A surface where helix meets strand poses a double problem in recognition: a partner must cover its nonpolar side chains while accommodating the charged and hydroxyl groups among them. The IraD/Gp25-like domain-containing protein presents such a site, here to a helical minibinder of 64 residues.

Target: MEQNAALGVDLNRVTGELIFGWEHVEQCIGDFLTTFFGERIMREWYGSVVPKLMGENLTTDTIVTFFAAVTSAIEQWEPRYKVTKITPISVSRSGEFHVRIEGDYRPLALIGNFTSGSPKHLTISGAAGRGLVLI

Starting binder: HLSPGERARLREREMNLTRARRYRILIELIETFEAMGLGYPALSAKKRAYQRDLRATEALIRQN

Predicted starting complex, target first:
Amino acid sequence: MEQNAALGVDLNRVTGELIFGWEHVEQCIGDFLTTFFGERIMREWYGSVVPKLMGENLTTDTIVTFFAAVTSAIEQWEPRYKVTKITPISVSRSGEFHVRIEGDYRPLALIGNFTSGSPKHLTISGAAGRGLVLI
Amino acid sequence: HLSPGERARLREREMNLTRARRYRILIELIETFEAMGLGYPALSAKKRAYQRDLRATEALIRQN
């Protein structure tokens, strides 16, 4: 059957309630971003600090490197979501950033059907020393 | 029905289409930073590398 199993089902990490479809995709993306890539980006920021490069230019290079890894990871691990655009919302001198990801949600991708469902977006926020938040 | 060789060719084509899409996304992100006045020589070098890789990937797609 193509019902709930085809759309992906899990429990909400916070509430314990069943989640389906796009909400499940959001949780899955949030999980691997906060666990694997958040720690990696924090180490790269700490390990590559050069005083003359602490401005927004260092931050944007780090952000591009991070989102290159993010798009690769989503393509590898989350077949239901195909990223189409990445747009910076804000970047501060303290290394805080807010970046919007836009993409195509393909609700039946887990069973091999890559027909587009709807456009979906995510906002990823981060800062040196504070990790990542998926909104 | 597809032969093993046909399946491998289709997989390679899909991989290259995916790579090209990701390169375009990253180039556009860099161009957005440049438009915001946040450009930087290392960022420009990164854009040029993605553009080079995109051109190579597009050539592979055209061959198949």

All structures and outcomes below are computed, and none has been tested by experiment. Each step edits the template, meaning the best design so far. At the outset, the binder's first helix lies across the target's helix and strands, while a loop and a second helix sit around target T60, D61 and V64.

The L29→M, T32→E variant should bind the target far less tightly than the template. Binder L29 rests against target V64, I86 and P88, and binder T32 against P88. The variant has no reliable modelled placement, so its contacts cannot show why this pair of longer side chains fares poorly here.

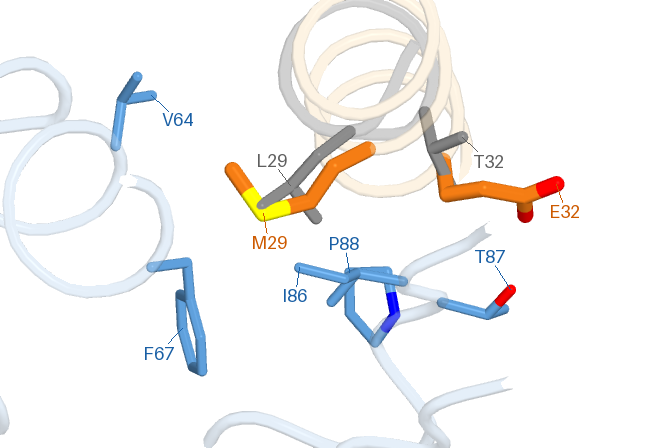
L29→M and T32→E near target V64, I86 and P88, with old side chains gray, new ones orange and target residues blue. These views use one predicted model apiece and draw its polar contacts as dashes; only those that persist from model to model count as bonds in the text.

Introduced into the template, K46→H produces a large predicted loss in binding. The lysine, on the second helix, forms a salt bridge with target D61, lies against V64 and hydrogen-bonds to T65. No dependable complex emerges with histidine, which is shorter, mostly neutral and probably unable to span the same groups.

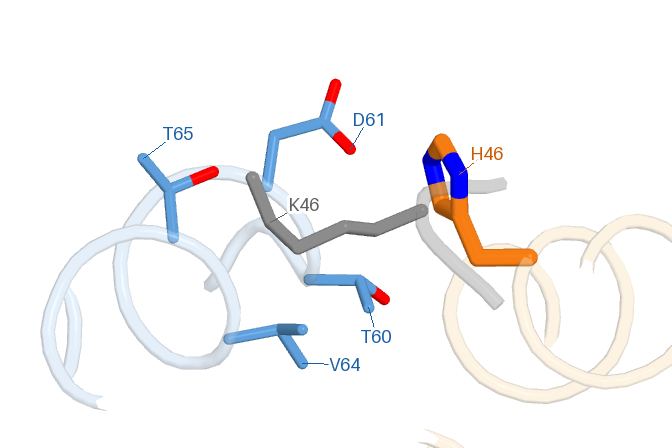
K46→H beside target D61, V64 and T65.

Bearing I25→S and L26→Q, the binder is expected to bind much less strongly. Its I25 covers the target strand from V83 to I86, and its L26 meets A68 on the target helix. The variant's position is uncertain. Polar replacements plausibly sacrifice nonpolar burial, though their separate effects are unknown.

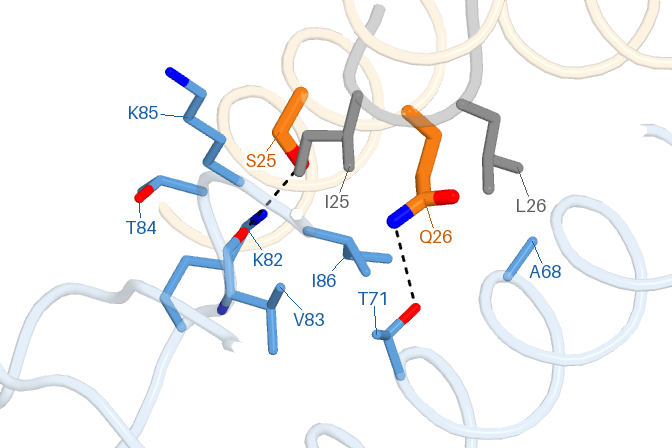
I25→S and L26→Q with target A68 and V83 to I86.

The R22→Y, A42→E variant should be a far weaker binder. R22 leans on target T71, while A42, on the second helix, only grazes target D61. A glutamate might repel that aspartate, or the tyrosine might fit badly; without a credible model of the complex, neither can be singled out.

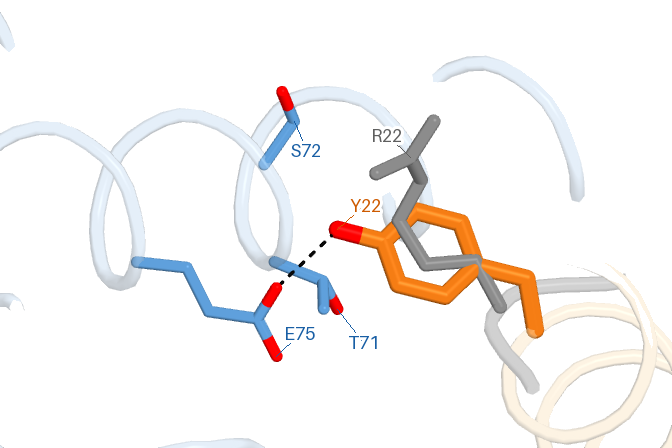
R22→Y near target T71, S72 and E75.

Together, R21→I and E28→L produce a steep fall in predicted binding. Binder R21 pairs with target E75 and hydrogen-bonds to the V83 backbone, despite the nearby positive K82; binder E28 pairs with target K85. Aliphatic side chains can supply none of these bonds, which may explain why the variant finds no well-defined position.

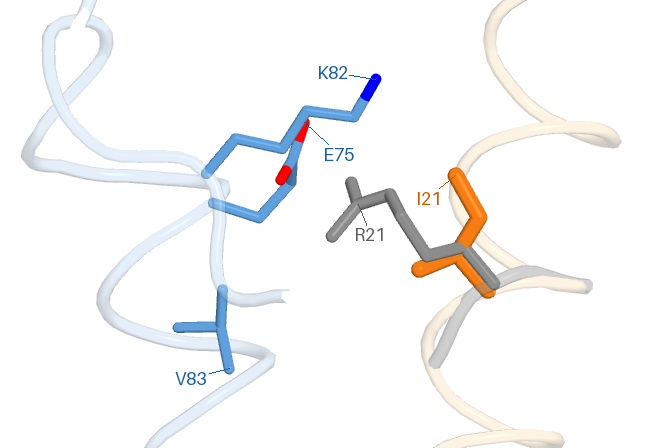
R21→I, overlaid on the template's pose, with target E75, K82 and V83.

With K46→Y and Y50→W, the binder is predicted to hold the target much more weakly. Binder Y50 only brushes target V64 and A68, whereas K46 engages D61, V64 and T65. The new arrangement is unresolved. A ring again displaces the flexible lysine, a likely cost, although the tryptophan may contribute.

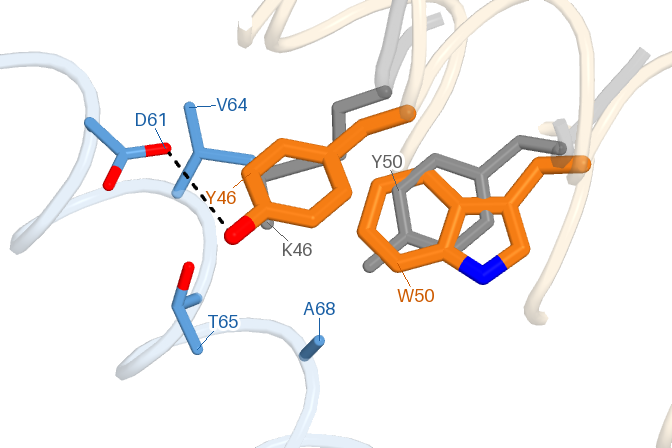
K46→Y and Y50→W facing target D61, V64, T65 and A68.

The L26→V variant should bind far less tightly than the template. Leucine contacts target A68, and with valine the complex cannot be modelled reliably. Both are hydrophobic, so the loss may reflect valine's shorter reach or its lower preference for a helix.

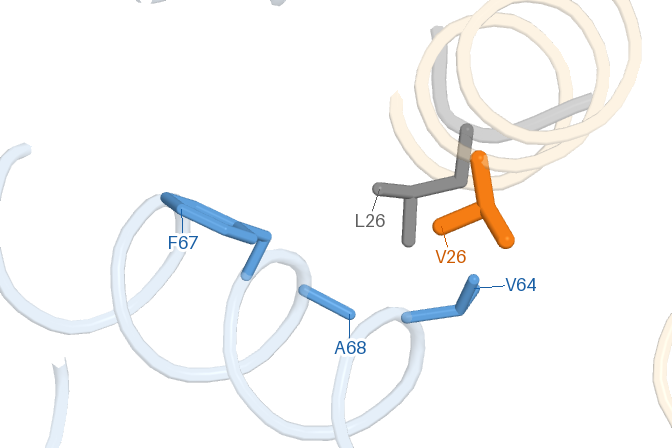
L26→V near target V64, F67 and A68.

Introduced into the template, R22→H and F33→L produce a predicted gain in binding. Histidine keeps the contact with target T71 and adds E75. Leucine retains target T60 and P88 but gives up the phenylalanine's contacts with I63, V64 and V91. Binder L38 shifts from target T60 to V91, binder L43 leaves V64, and K46 loses its hydrogen bond to T65. A smaller residue at 33 may let the helix seat more comfortably, but neither edit is tested alone. Both enter the template.

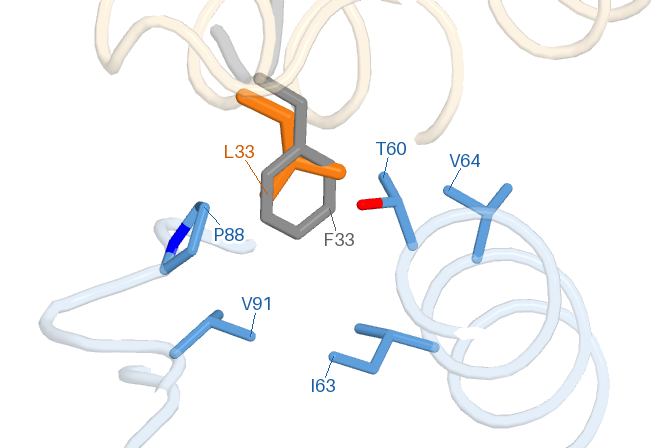
F33→L among target T60, I63, V64, P88 and V91.

Bearing I25→Q and K46→N, the binder is expected to bind far less strongly. The isoleucine covers target V83 to I86, and the lysine still reaches target D61 and V64. The variant has no trustworthy placement. Lost nonpolar cover and lost reach are both plausible causes, consistent with the earlier edits at these positions.

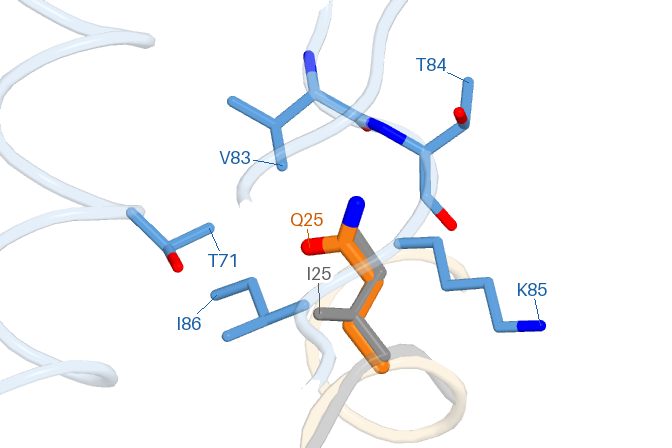
I25→Q, overlaid on the template's pose, with target V83 to I86.

The L29→M, T32→E variant, now built on H22 and L33, should bind more tightly than the template. Methionine keeps target V64 and I86 and trades P88 for F67. Glutamate lies against P88 as threonine did, and binder K46 regains its hydrogen bond to T65. This same pair is strongly unfavorable in the starting design, so context matters: perhaps replacing bulky F33, one helical turn away, leaves room for it. Both edits are carried forward.

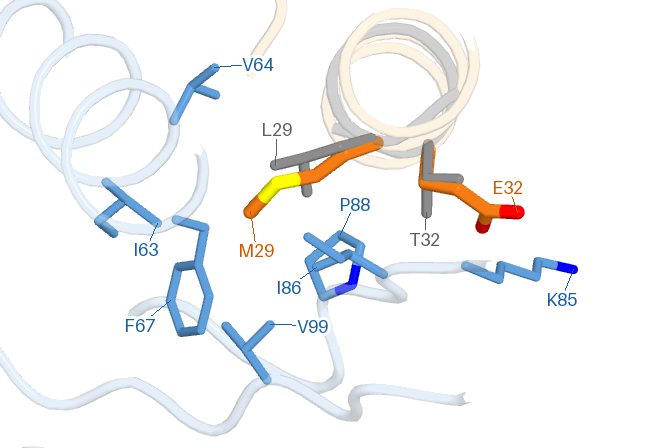
L29→M and T32→E with target V64, F67, I86 and P88.

Adding E34→M and Q51→E produces no net change in predicted binding. Neither binder position touches the target consistently, before or after, which probably accounts for the tolerance. Binder M29 picks up target V99 without evident benefit, and the template stands.

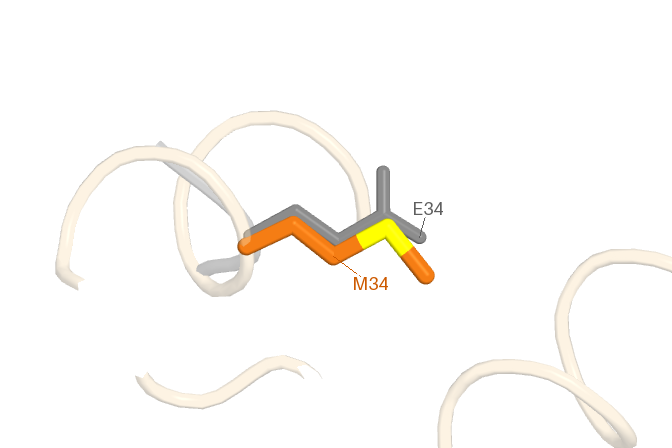
E34→M, with no target residue close enough to draw.

Bearing L10→A, the binder is expected to bind with about the same strength. This position, early in the first helix, makes no lasting contact with either side chain. A new contact between binder A42 and target D61 brings no apparent advantage, and the edit is not kept.

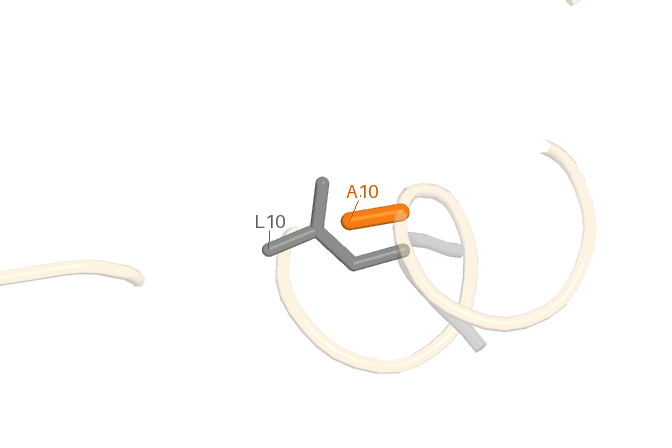
L10→A, with no target residue near enough to show.

The Y40→N variant should bind more tightly than the template. In the binder's loop, tyrosine lies against target E56 and N57 and hydrogen-bonds to E56. Asparagine bonds to target T60 instead, and the backbone of binder L38 does likewise. Binder E28 recovers its salt bridge with K85 and A42 meets D61, although K46 loses its salt bridge to D61. The compact amide seems to settle the loop against T60, and it joins the template.

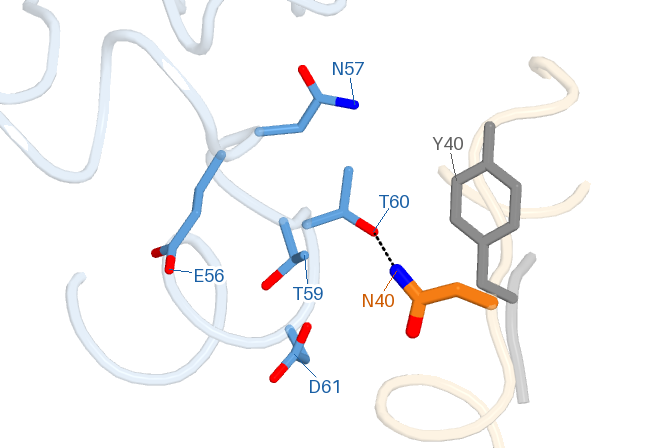
Y40→N near target E56, N57 and T60.

Introduced into the template, M29→F and L43→Y produce a predicted loss in binding. Phenylalanine keeps methionine's partners and adds target I63, P88 and V99. Tyrosine, on the second helix, gives up target D61 and hydrogen-bonds to the backbone of T59 and T60. Meanwhile binder L33 and the L38 backbone lose their hold on T60, and the E28 salt bridge opens. The larger rings may gain local contact by displacing their neighbors.

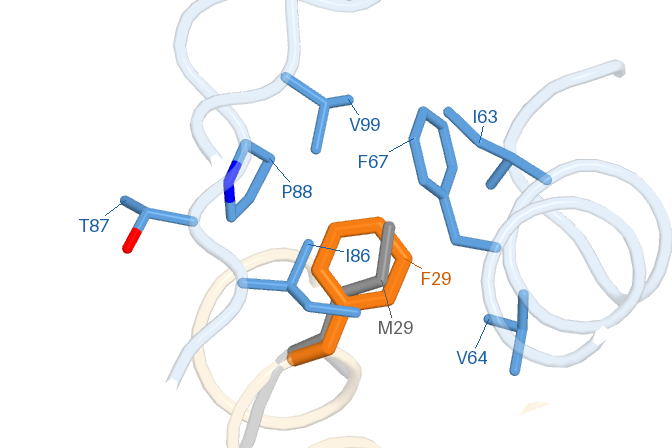
M29→F among target I63, V64, F67, I86, P88 and V99.

With E28→Q and E32→K, the binder's predicted strength is essentially unchanged. Glutamine gives up the salt bridge and only skims target K85, while lysine keeps P88 and adds T87. Binder M29 also reaches P88. Either these changes offset one another or the charges matter little, and the template is retained.

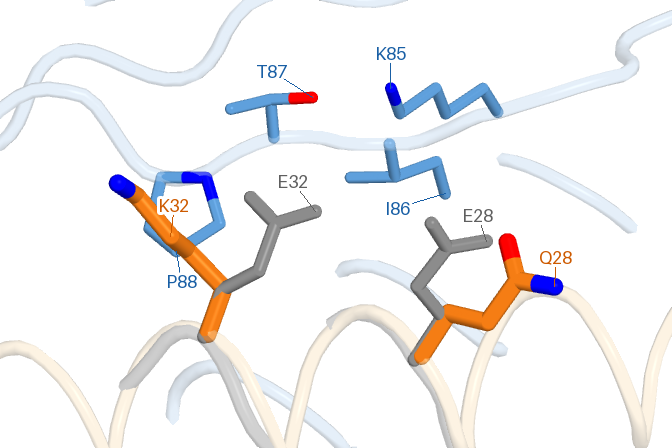
E28→Q and E32→K beside target K85, T87 and P88.

The M29→F, Y50→R variant should bind less tightly than the template. Phenylalanine again spreads further, adding target I63, T87, P88 and V99, while arginine loses the tyrosine's faint touch on V64 and A68. Binder K46 regains its salt bridge to D61, but it and L43 no longer nestle against that residue, and E28 parts from K85. Weakening with different partner edits suggests that F29 is too bulky, though it is never tested alone.

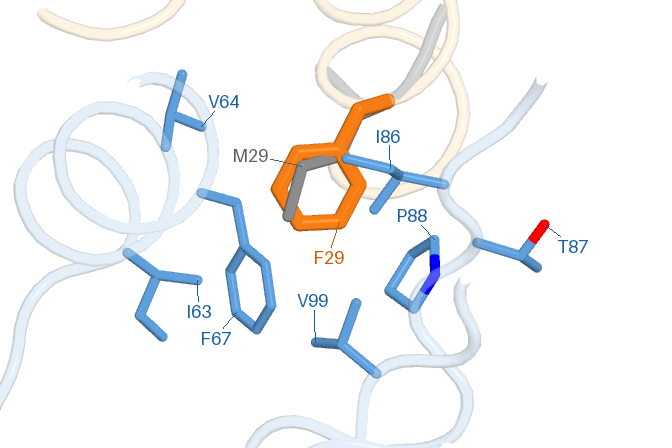
M29→F against target V64, F67, I86, T87 and P88.

The best design carries R22→H, L29→M, T32→E, F33→L and Y40→N. It is predicted to bind far better than the starting binder, with a confidently modelled interface.

Final binder: HLSPGERARLREREMNLTRARHYRILIEMIEELEAMGLGNPALSAKKRAYQRDLRATEALIRQN

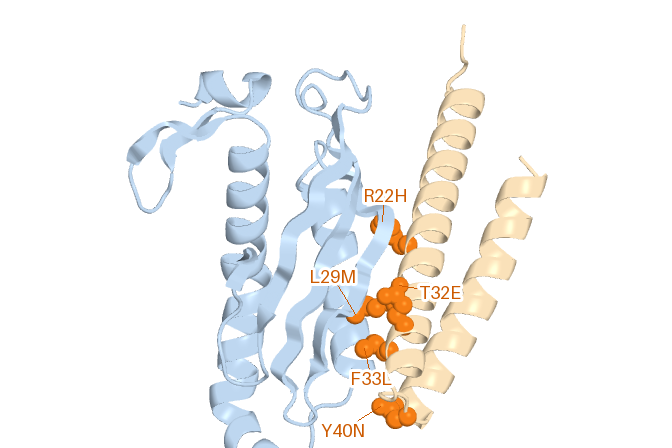
The final complex, with the target pale blue, the binder pale orange and side chains that differ from the start as orange spheres.

The predictions favor a nonpolar core of well-fitted, moderately sized side chains: binder I25 on the target strand from V83 to I86, L26 on A68, M29 against V64, F67 and I86, and L33 between T60 and P88. M29 with E32 is favored only once H22 and L33 are present. Around this core, they favor a short hydrogen-bonding residue at binder position 40 for target T60 and a long, flexible lysine at 46 for D61, V64 and T65. Binder R21, which meets target E75 and the V83 backbone, also seems worth keeping. Binder positions 10, 34 and 51, and the charges at 28 and 32, appear more permissive.

The predictions disfavor shortening L26 or replacing K46 and, on the evidence of paired edits, polar residues at 25 and phenylalanine at 29. On this surface, extra contacts appear to help only when the neighboring side chains can still fit.